Mutating a nanobody against a four helix bundle protein

Target, a four helix bundle protein from an Elusimicrobiota bacterium: MRHEDLEIWKKGYVFALSIYKVTNGFPREETYGLTSQLRRAALSIPLNIAEGSVRSSTKDFLHFLNIAEGSLAESYTLIKMACDLGYLSAEKREDLLNQVRVLHHMLNAFEASIRRKSKL

Starting nanobody: QVQLQESGGGLVQAGGSLRLSCAASGTISKFNFLGWYRQAPGKERELVAGIESDGRTNYADSVKSRFTISRDNAKNTVYLQMNSLKPEDTAVYYCAAFDFSSRRGSYWGQGTQVTVSS

Predicted complex (target, then binder):
Amino acid sequence: MRHEDLEIWKKGYVFALSIYKVTNGFPREETYGLTSQLRRAALSIPLNIAEGSVRSSTKDFLHFLNIAEGSLAESYTLIKMACDLGYLSAEKREDLLNQVRVLHHMLNAFEASIRRKSKL
Amino acid sequence: QVQLQESGGGLVQAGGSLRLSCAASGTISKFNFLGWYRQAPGKERELVAGIESDGRTNYADSVKSRFTISRDNAKNTVYLQMNSLKPEDTAVYYCAAFDFSSRRGSYWGQGTQVTVSS
Repeated sequence: MRHEDLEIWKKGYVFALSIYKVTNGFPREETYGLTSQLRRAALSIPLNIAEGSVRSSTKDFLHFLNIAEGSLAESYTLIKMACDLGYLSAEKREDLLNQVRVLHHMLNAFEASIRRKSKL
Repeated sequence: QVQLQESGGGLVQAGGSLRLSCAASGTISKFNFLGWYRQAPGKERELVAGIESDGRTNYADSVKSRFTISRDNAKNTVYLQMNSLKPEDTAVYYCAAFDFSSRRGSYWGQGTQVTVSS
């Protein structure tokens, strides 16, 4: 299955773009701090979904999906911190956190589905 | 293995009120986020109201000042008080809980129908 056909990849890709857009407004002193960390976490999500999708075993796919899930949790914390530091509006914070929650749900459902099919 | 069960939905006339309840089978104080979502036919599921572990509440613009989320940790229950209901509030309302420290980190109820007649 091509990762471009996976809803989890599509949502992860859109989320990563959203993070790049909002972090353009972060202070310059965060370039190698919060900006870099949040962008790295967000990029990891669609990249690991894509990497896992070309693996031959379900175990390998699940491994990369677990990495993506961890990056999603990291993104959740970093978004809250960015807002508490005054870098994000409450509206942008809620939009991004809702994307994280929706994607987290979708990842869990997808992982359960592929485990069930492989009897893992 | 937390299960969520919504109740309190139904048919109500515009301008009326309803109170939704979400009973959890386990401790709710551990969740990072507890929320109410809704989905109308042909639309995407949207966040209506949420409460974070630190008590911060968040509301969709369309429901601000009309809806209030609250929780009772002792009863493991989340509430949504819905006042001044409008026909556009018609949807299935879902309770959700998120725990990012857990592999199975999200839990959803089966939903309760709210129908607001004009």

Numbering runs sequentially along each chain, and every mutation is in the binder. The site is a helical surface. Binder F33 and F98 rest against target R101, and binder F100 covers target A73, Y76, V100 and H104. Binder CDR2 meets charged target residues K80, D84, R93 and E94, while framework Y37 hydrogen bonds to target N98 and R101, and framework W108 to target H105. Nothing is measured in a lab: structures and outcomes are all computed predictions. The starting design is the first lead.

The first variant combines F33->T in CDR1 with R104->N in CDR3. F33 lies on target R101, and R104 grazes target N108. Should the binder carry both, its predicted affinity falls sharply. No reliable complex emerges, and neither mutation can be blamed individually.

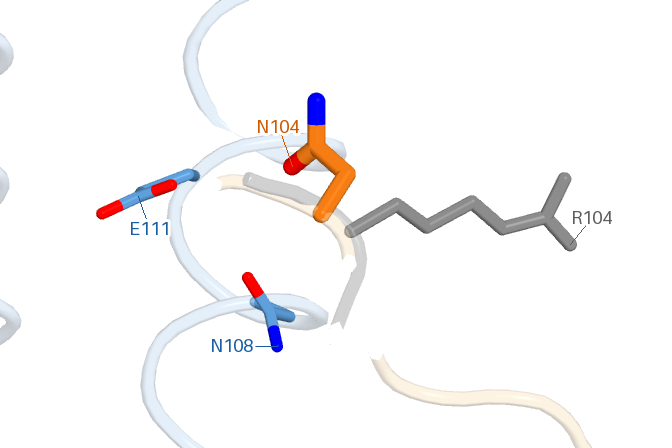
R104->N near target N108 and E111, with the old side chain gray, the new one orange and target residues blue. Each close-up shows one of several predicted models, with close polar atoms joined by dashes; only those that persist from model to model count as bonds in the text.

N32->D and R104->G replace residues that only brush target Y76 and N108, respectively. Predicted binding after this pair is better than that of the current lead, and both are carried forward. D32 still brushes target Y76, while the G104 backbone hydrogen bonds to target E69. Glycine may let the loop settle closer, though either mutation could supply the gain.

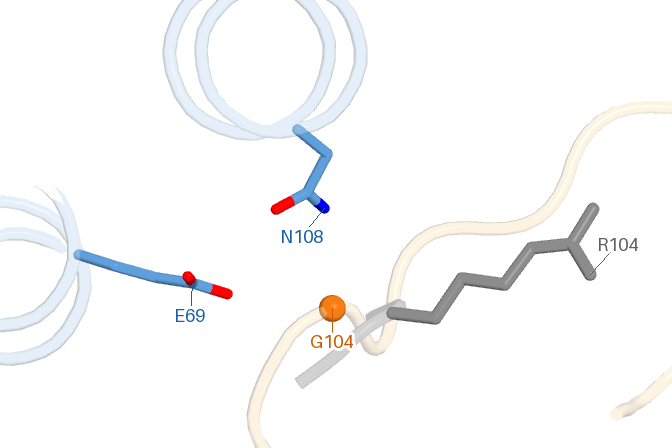
R104->G with target E69 and N108.

F33->V and F98->L change the rings that flank target R101. Relative to the current lead, they seem to strongly disfavor complex formation in the prediction, which finds no dependable pose. Aromatic faces suit arginine's flat, charged end, and smaller aliphatic groups may serve it poorly, but the two effects are not separated.

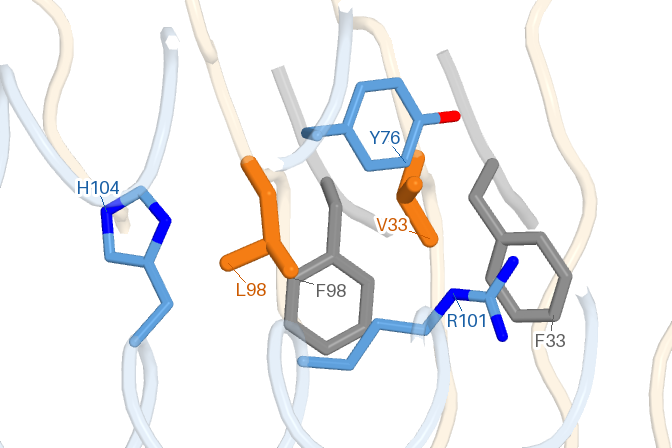
F98->L and F33->V with target Y76, R101 and H104.

G105->A adds a methyl group where CDR3 skims target E69, H104 and N108. Should the binder carry it, its affinity is expected to fall. A105 no longer reaches target E69, and neighboring G104 loses its backbone bond to that residue. The loop may need glycine's flexibility here.

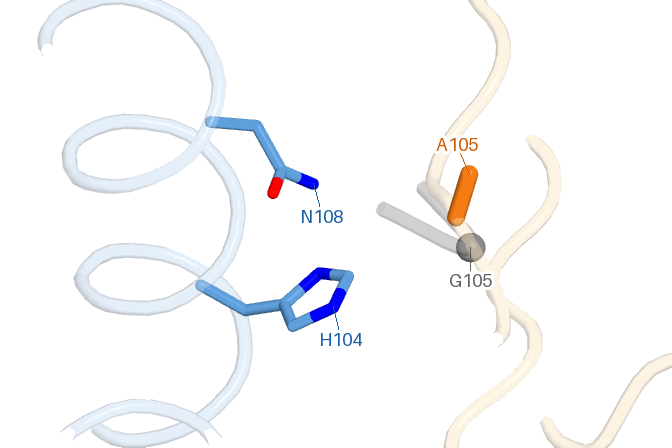
G105->A with target H104 and N108.

N58->R in CDR2 comes with F98->M. N58 contacts and hydrogen bonds to target E94, and F98 leans on target R101. Modelled binding after these mutations is far worse than that of the current lead. R58 forms a salt bridge with target E94 but approaches positive target R93 and R101, so repulsion may outweigh it. M98 contacts target R101 and H104. Binder Y37 loses its hydrogen bonds to target N98 and R101, as does binder S106 to target N108.

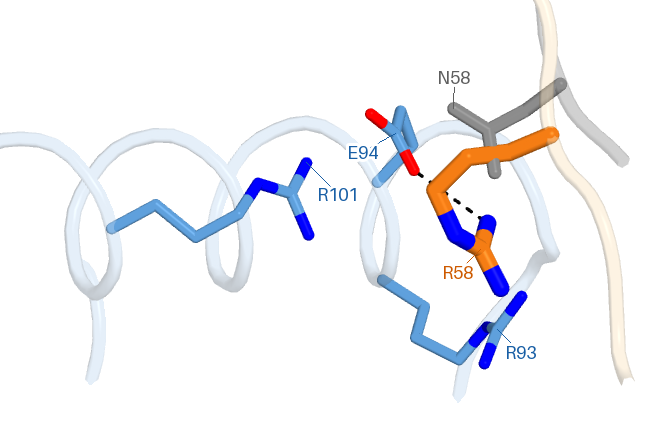
N58->R with target R93, E94 and R101.

N58->L swaps the amide bonded to target E94 for a hydrocarbon of similar size. Relative to the current lead, it seems to disfavor the modelled complex. L58 touches target E94 without a hydrogen bond, and binder R56 stops packing against target R93. A wholly nonpolar side chain may fit poorly among these charges.

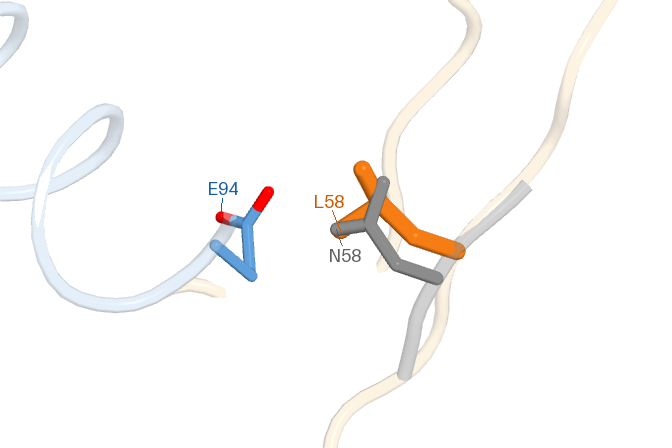
N58->L with target E94.

F33->L alone replaces the CDR1 ring lying on target R101. Should the binder carry it, its computed affinity drops steeply, with no trustworthy pose. Leucine is still hydrophobic, so the position probably needs something more, such as a flat face against the arginine.

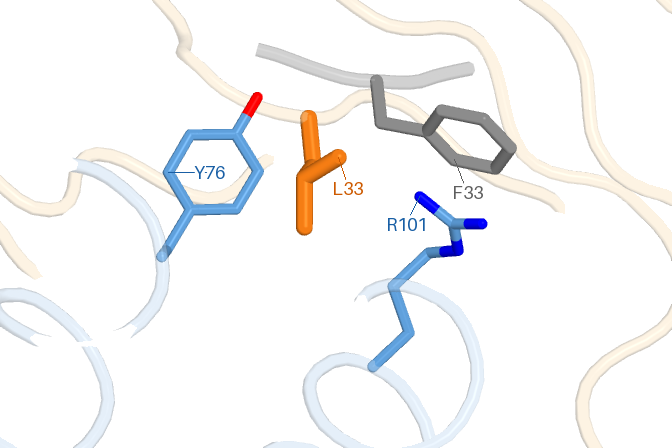
F33->L with target Y76 and R101.

N58->R now appears alone, again replacing the hydrogen bond partner of target E94. Predicted binding after it is far worse than that of the current lead, and the complex cannot be placed with confidence. Arginine is thus damaging without F98->M, plausibly because target R93 and R101 repel it.

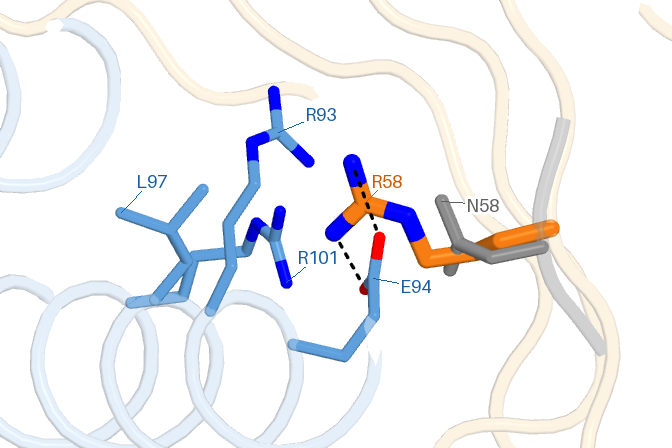
N58->R with target R93, E94, L97 and R101.

E52->I is paired with S106->R. E52 forms a salt bridge with target R93 while sitting near like-charged E94, and S106 hydrogen bonds to target N108. Relative to the current lead, the pair seems to strongly disfavor the predicted complex, leaving no credible pose. Either the lost charge pair or the bulky new cation could be responsible.

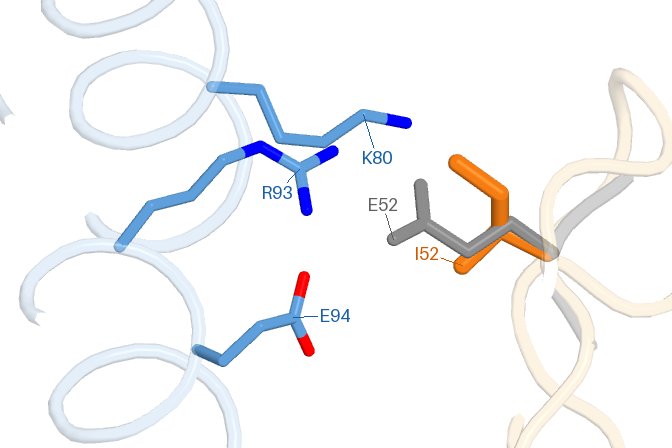
E52->I with target K80, R93 and E94, the variant laid onto the earlier design's pose.

F33->L returns alongside R103->N, changing the ring on target R101 and an arginine hydrogen bonded to target N66. Should the binder carry both, its predicted affinity falls sharply. Again no reliable pose appears. F33->L does this by itself, so little is learned about binder position 103.

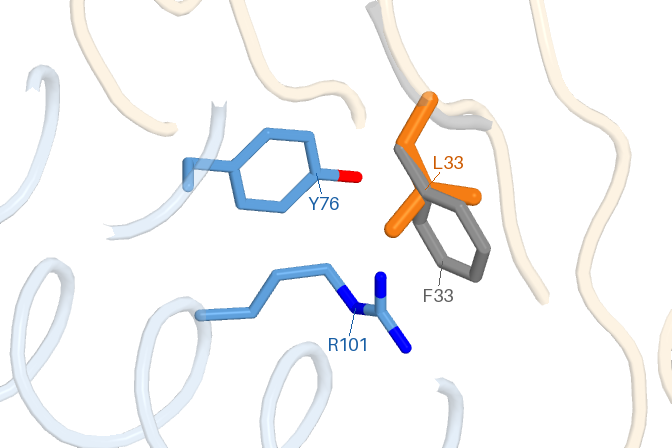
F33->L with target Y76 and R101, the variant laid onto the earlier design's pose.

F100->I changes the CDR3 residue now covering target A73, Y76, V100, R101 and H104. Computed binding after it is better than that of the current lead, and I100 is kept. It retains these contacts except A73, and binder D32 now presses against target Y76. The smaller hydrophobe may let the loops seat more snugly. Binder Y37 loses its hydrogen bonds and G104 its bond to target E69, so those appear dispensable here.

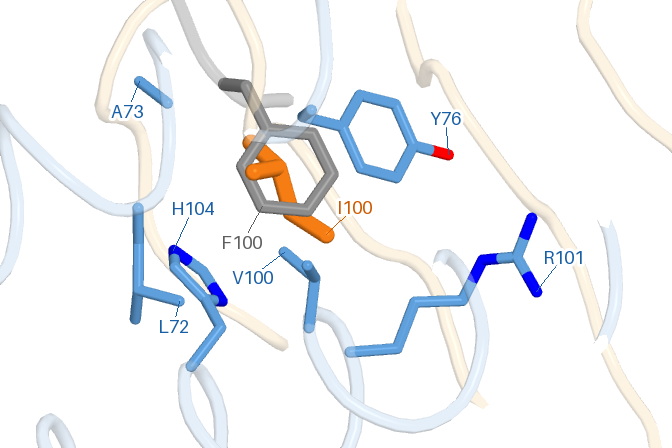
F100->I with target L72, A73, Y76, V100, R101 and H104.

N58->Y puts a ring in place of the amide bonded to target E94. Relative to the current lead, it seems to leave predicted complex formation about unchanged, and it is not adopted. Y58 rests on target E94 without a hydrogen bond, so losing that bond is unlikely to fully explain the leucine result. Tyrosine's broad, partly polar side chain may compensate.

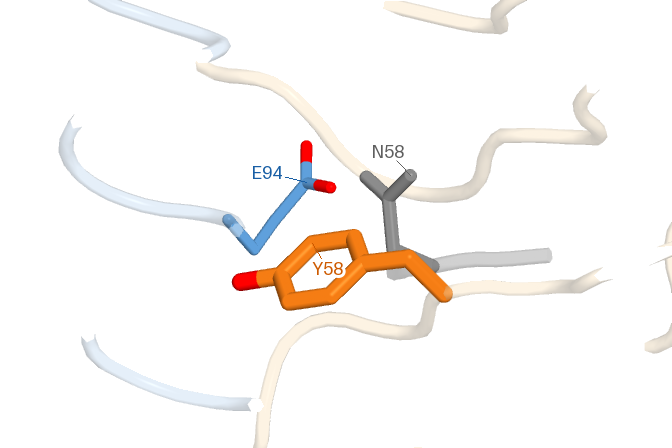
N58->Y with target E94.

F33->Q offers target R101 an amide instead of the ring it rests against. Should the binder carry it, its affinity is expected to fall. Q33 both contacts and hydrogen bonds to target R101, and binder S106 gains a bond to target H104. The pose survives, but these bonds apparently cannot replace the aromatic face.

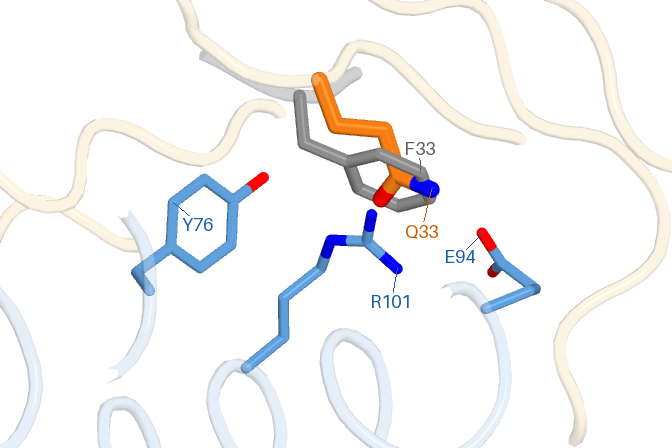
F33->Q with target Y76, E94 and R101.

D32->A trims the residue now packed against target Y76. Modelled binding after it is worse than that of the current lead. A32 hardly reaches the tyrosine, and binder I100 loses contact with target R101. Aspartate may help hold CDR1 and CDR3 in place.

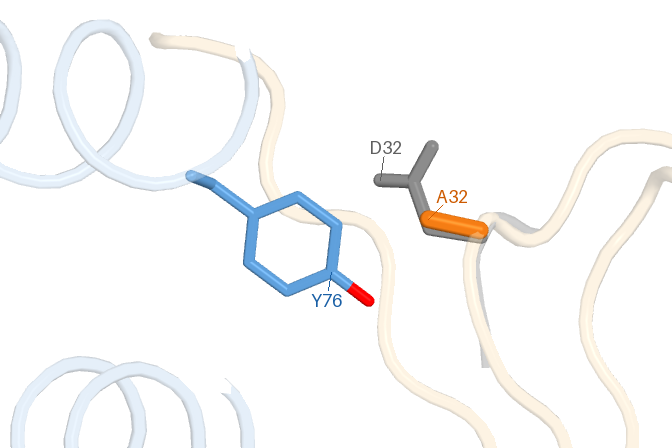
D32->A with target Y76.

D99->Q and R103->S both alter CDR3. D99 grazes target H104, while R103 hydrogen bonds to target N66 and lies against target G70. Relative to the current lead, the pair seems to leave the modelled complex about as favorable, and neither is kept. Q99 still grazes target H104, and S103 makes no lasting contact. Binder W108 loses its bond to target H105, but binder S101 gains a backbone bond to target H104 and binder S102 meets target E69. These shifts may cancel.

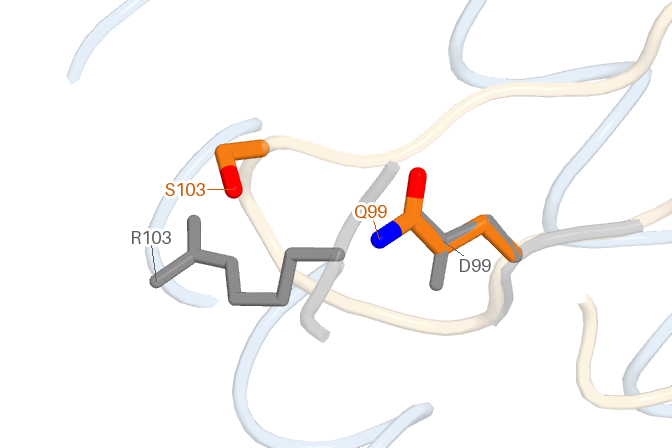
R103->S and D99->Q, with the old binder laid onto the new pose and no target residue close enough to draw.

G105->Y and S106->F replace a glycine skimming target H104 and N108 and a serine hydrogen bonded to target N108. Should the binder carry both, its predicted affinity drops steeply. No dependable pose remains. The rings probably crowd this stretch, where even alanine at binder position 105 is unfavorable.

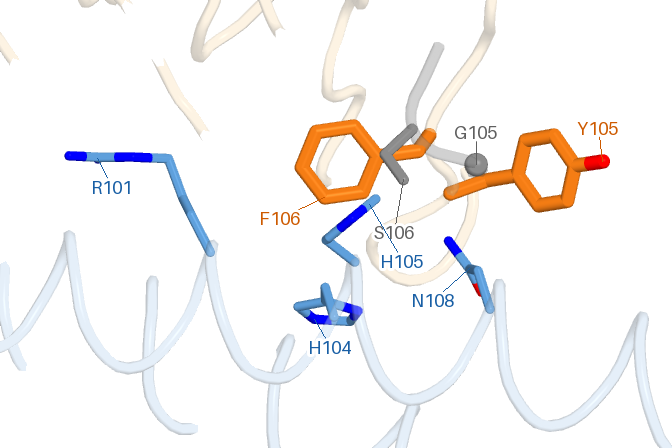
S106->F and G105->Y with target R101, H104, H105 and N108.

F98->N replaces the CDR3 ring resting on target R101. Predicted binding after it is far better than that of the current lead, and it is kept. Binder N98 contacts target R101 and H105 and hydrogen bonds to the R101 backbone and to target H104 and H105. Binder Y37 regains its bond to target N98, and binder S106 settles against target H104. The small amide likely satisfies polar groups that phenylalanine, leucine or methionine cannot, although the latter two appear only alongside other mutations.

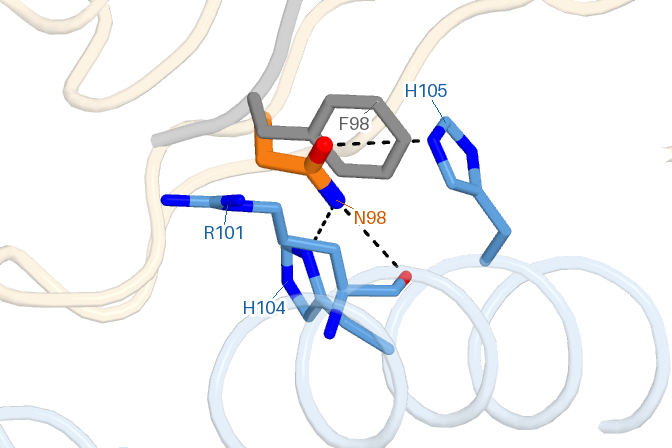
F98->N with target R101, H104 and H105.

The best design carries N32->D, F98->N, F100->I and R104->G. Its interface is modelled with confidence, and it is predicted to bind far better than the starting nanobody.

Final sequence: QVQLQESGGGLVQAGGSLRLSCAASGTISKFDFLGWYRQAPGKERELVAGIESDGRTNYADSVKSRFTISRDNAKNTVYLQMNSLKPEDTAVYYCAANDISSRGGSYWGQGTQVTVSS

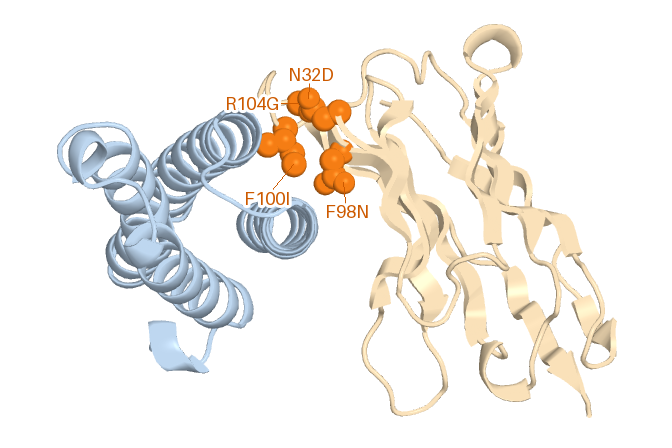
The whole final complex, with the target pale blue, the binder pale orange and side chains that differ from the start as orange spheres.

The predictions favor a binder built around target R101, H104 and H105, with an aromatic ring at binder position 33 against the arginine and a small hydrogen bonding amide at 98 reaching all three. Binder S106 and W108 add bonds to target H105. The patch around target A73 and Y76 prefers isoleucine to phenylalanine at binder 100, and aspartate to alanine at binder 32. Binder E52 pairs with target R93 and R101 in the final model, though its contribution is never isolated. Beside target E94, binder 58 accepts asparagine or tyrosine. Glycine suits binder 105, and perhaps 104.

The predictions argue against leucine or glutamine at binder 33, arginine or leucine at 58, and added bulk across 105 and 106. A new salt bridge or hydrogen bond is not enough if it brings like charges together or costs the ring at binder 33.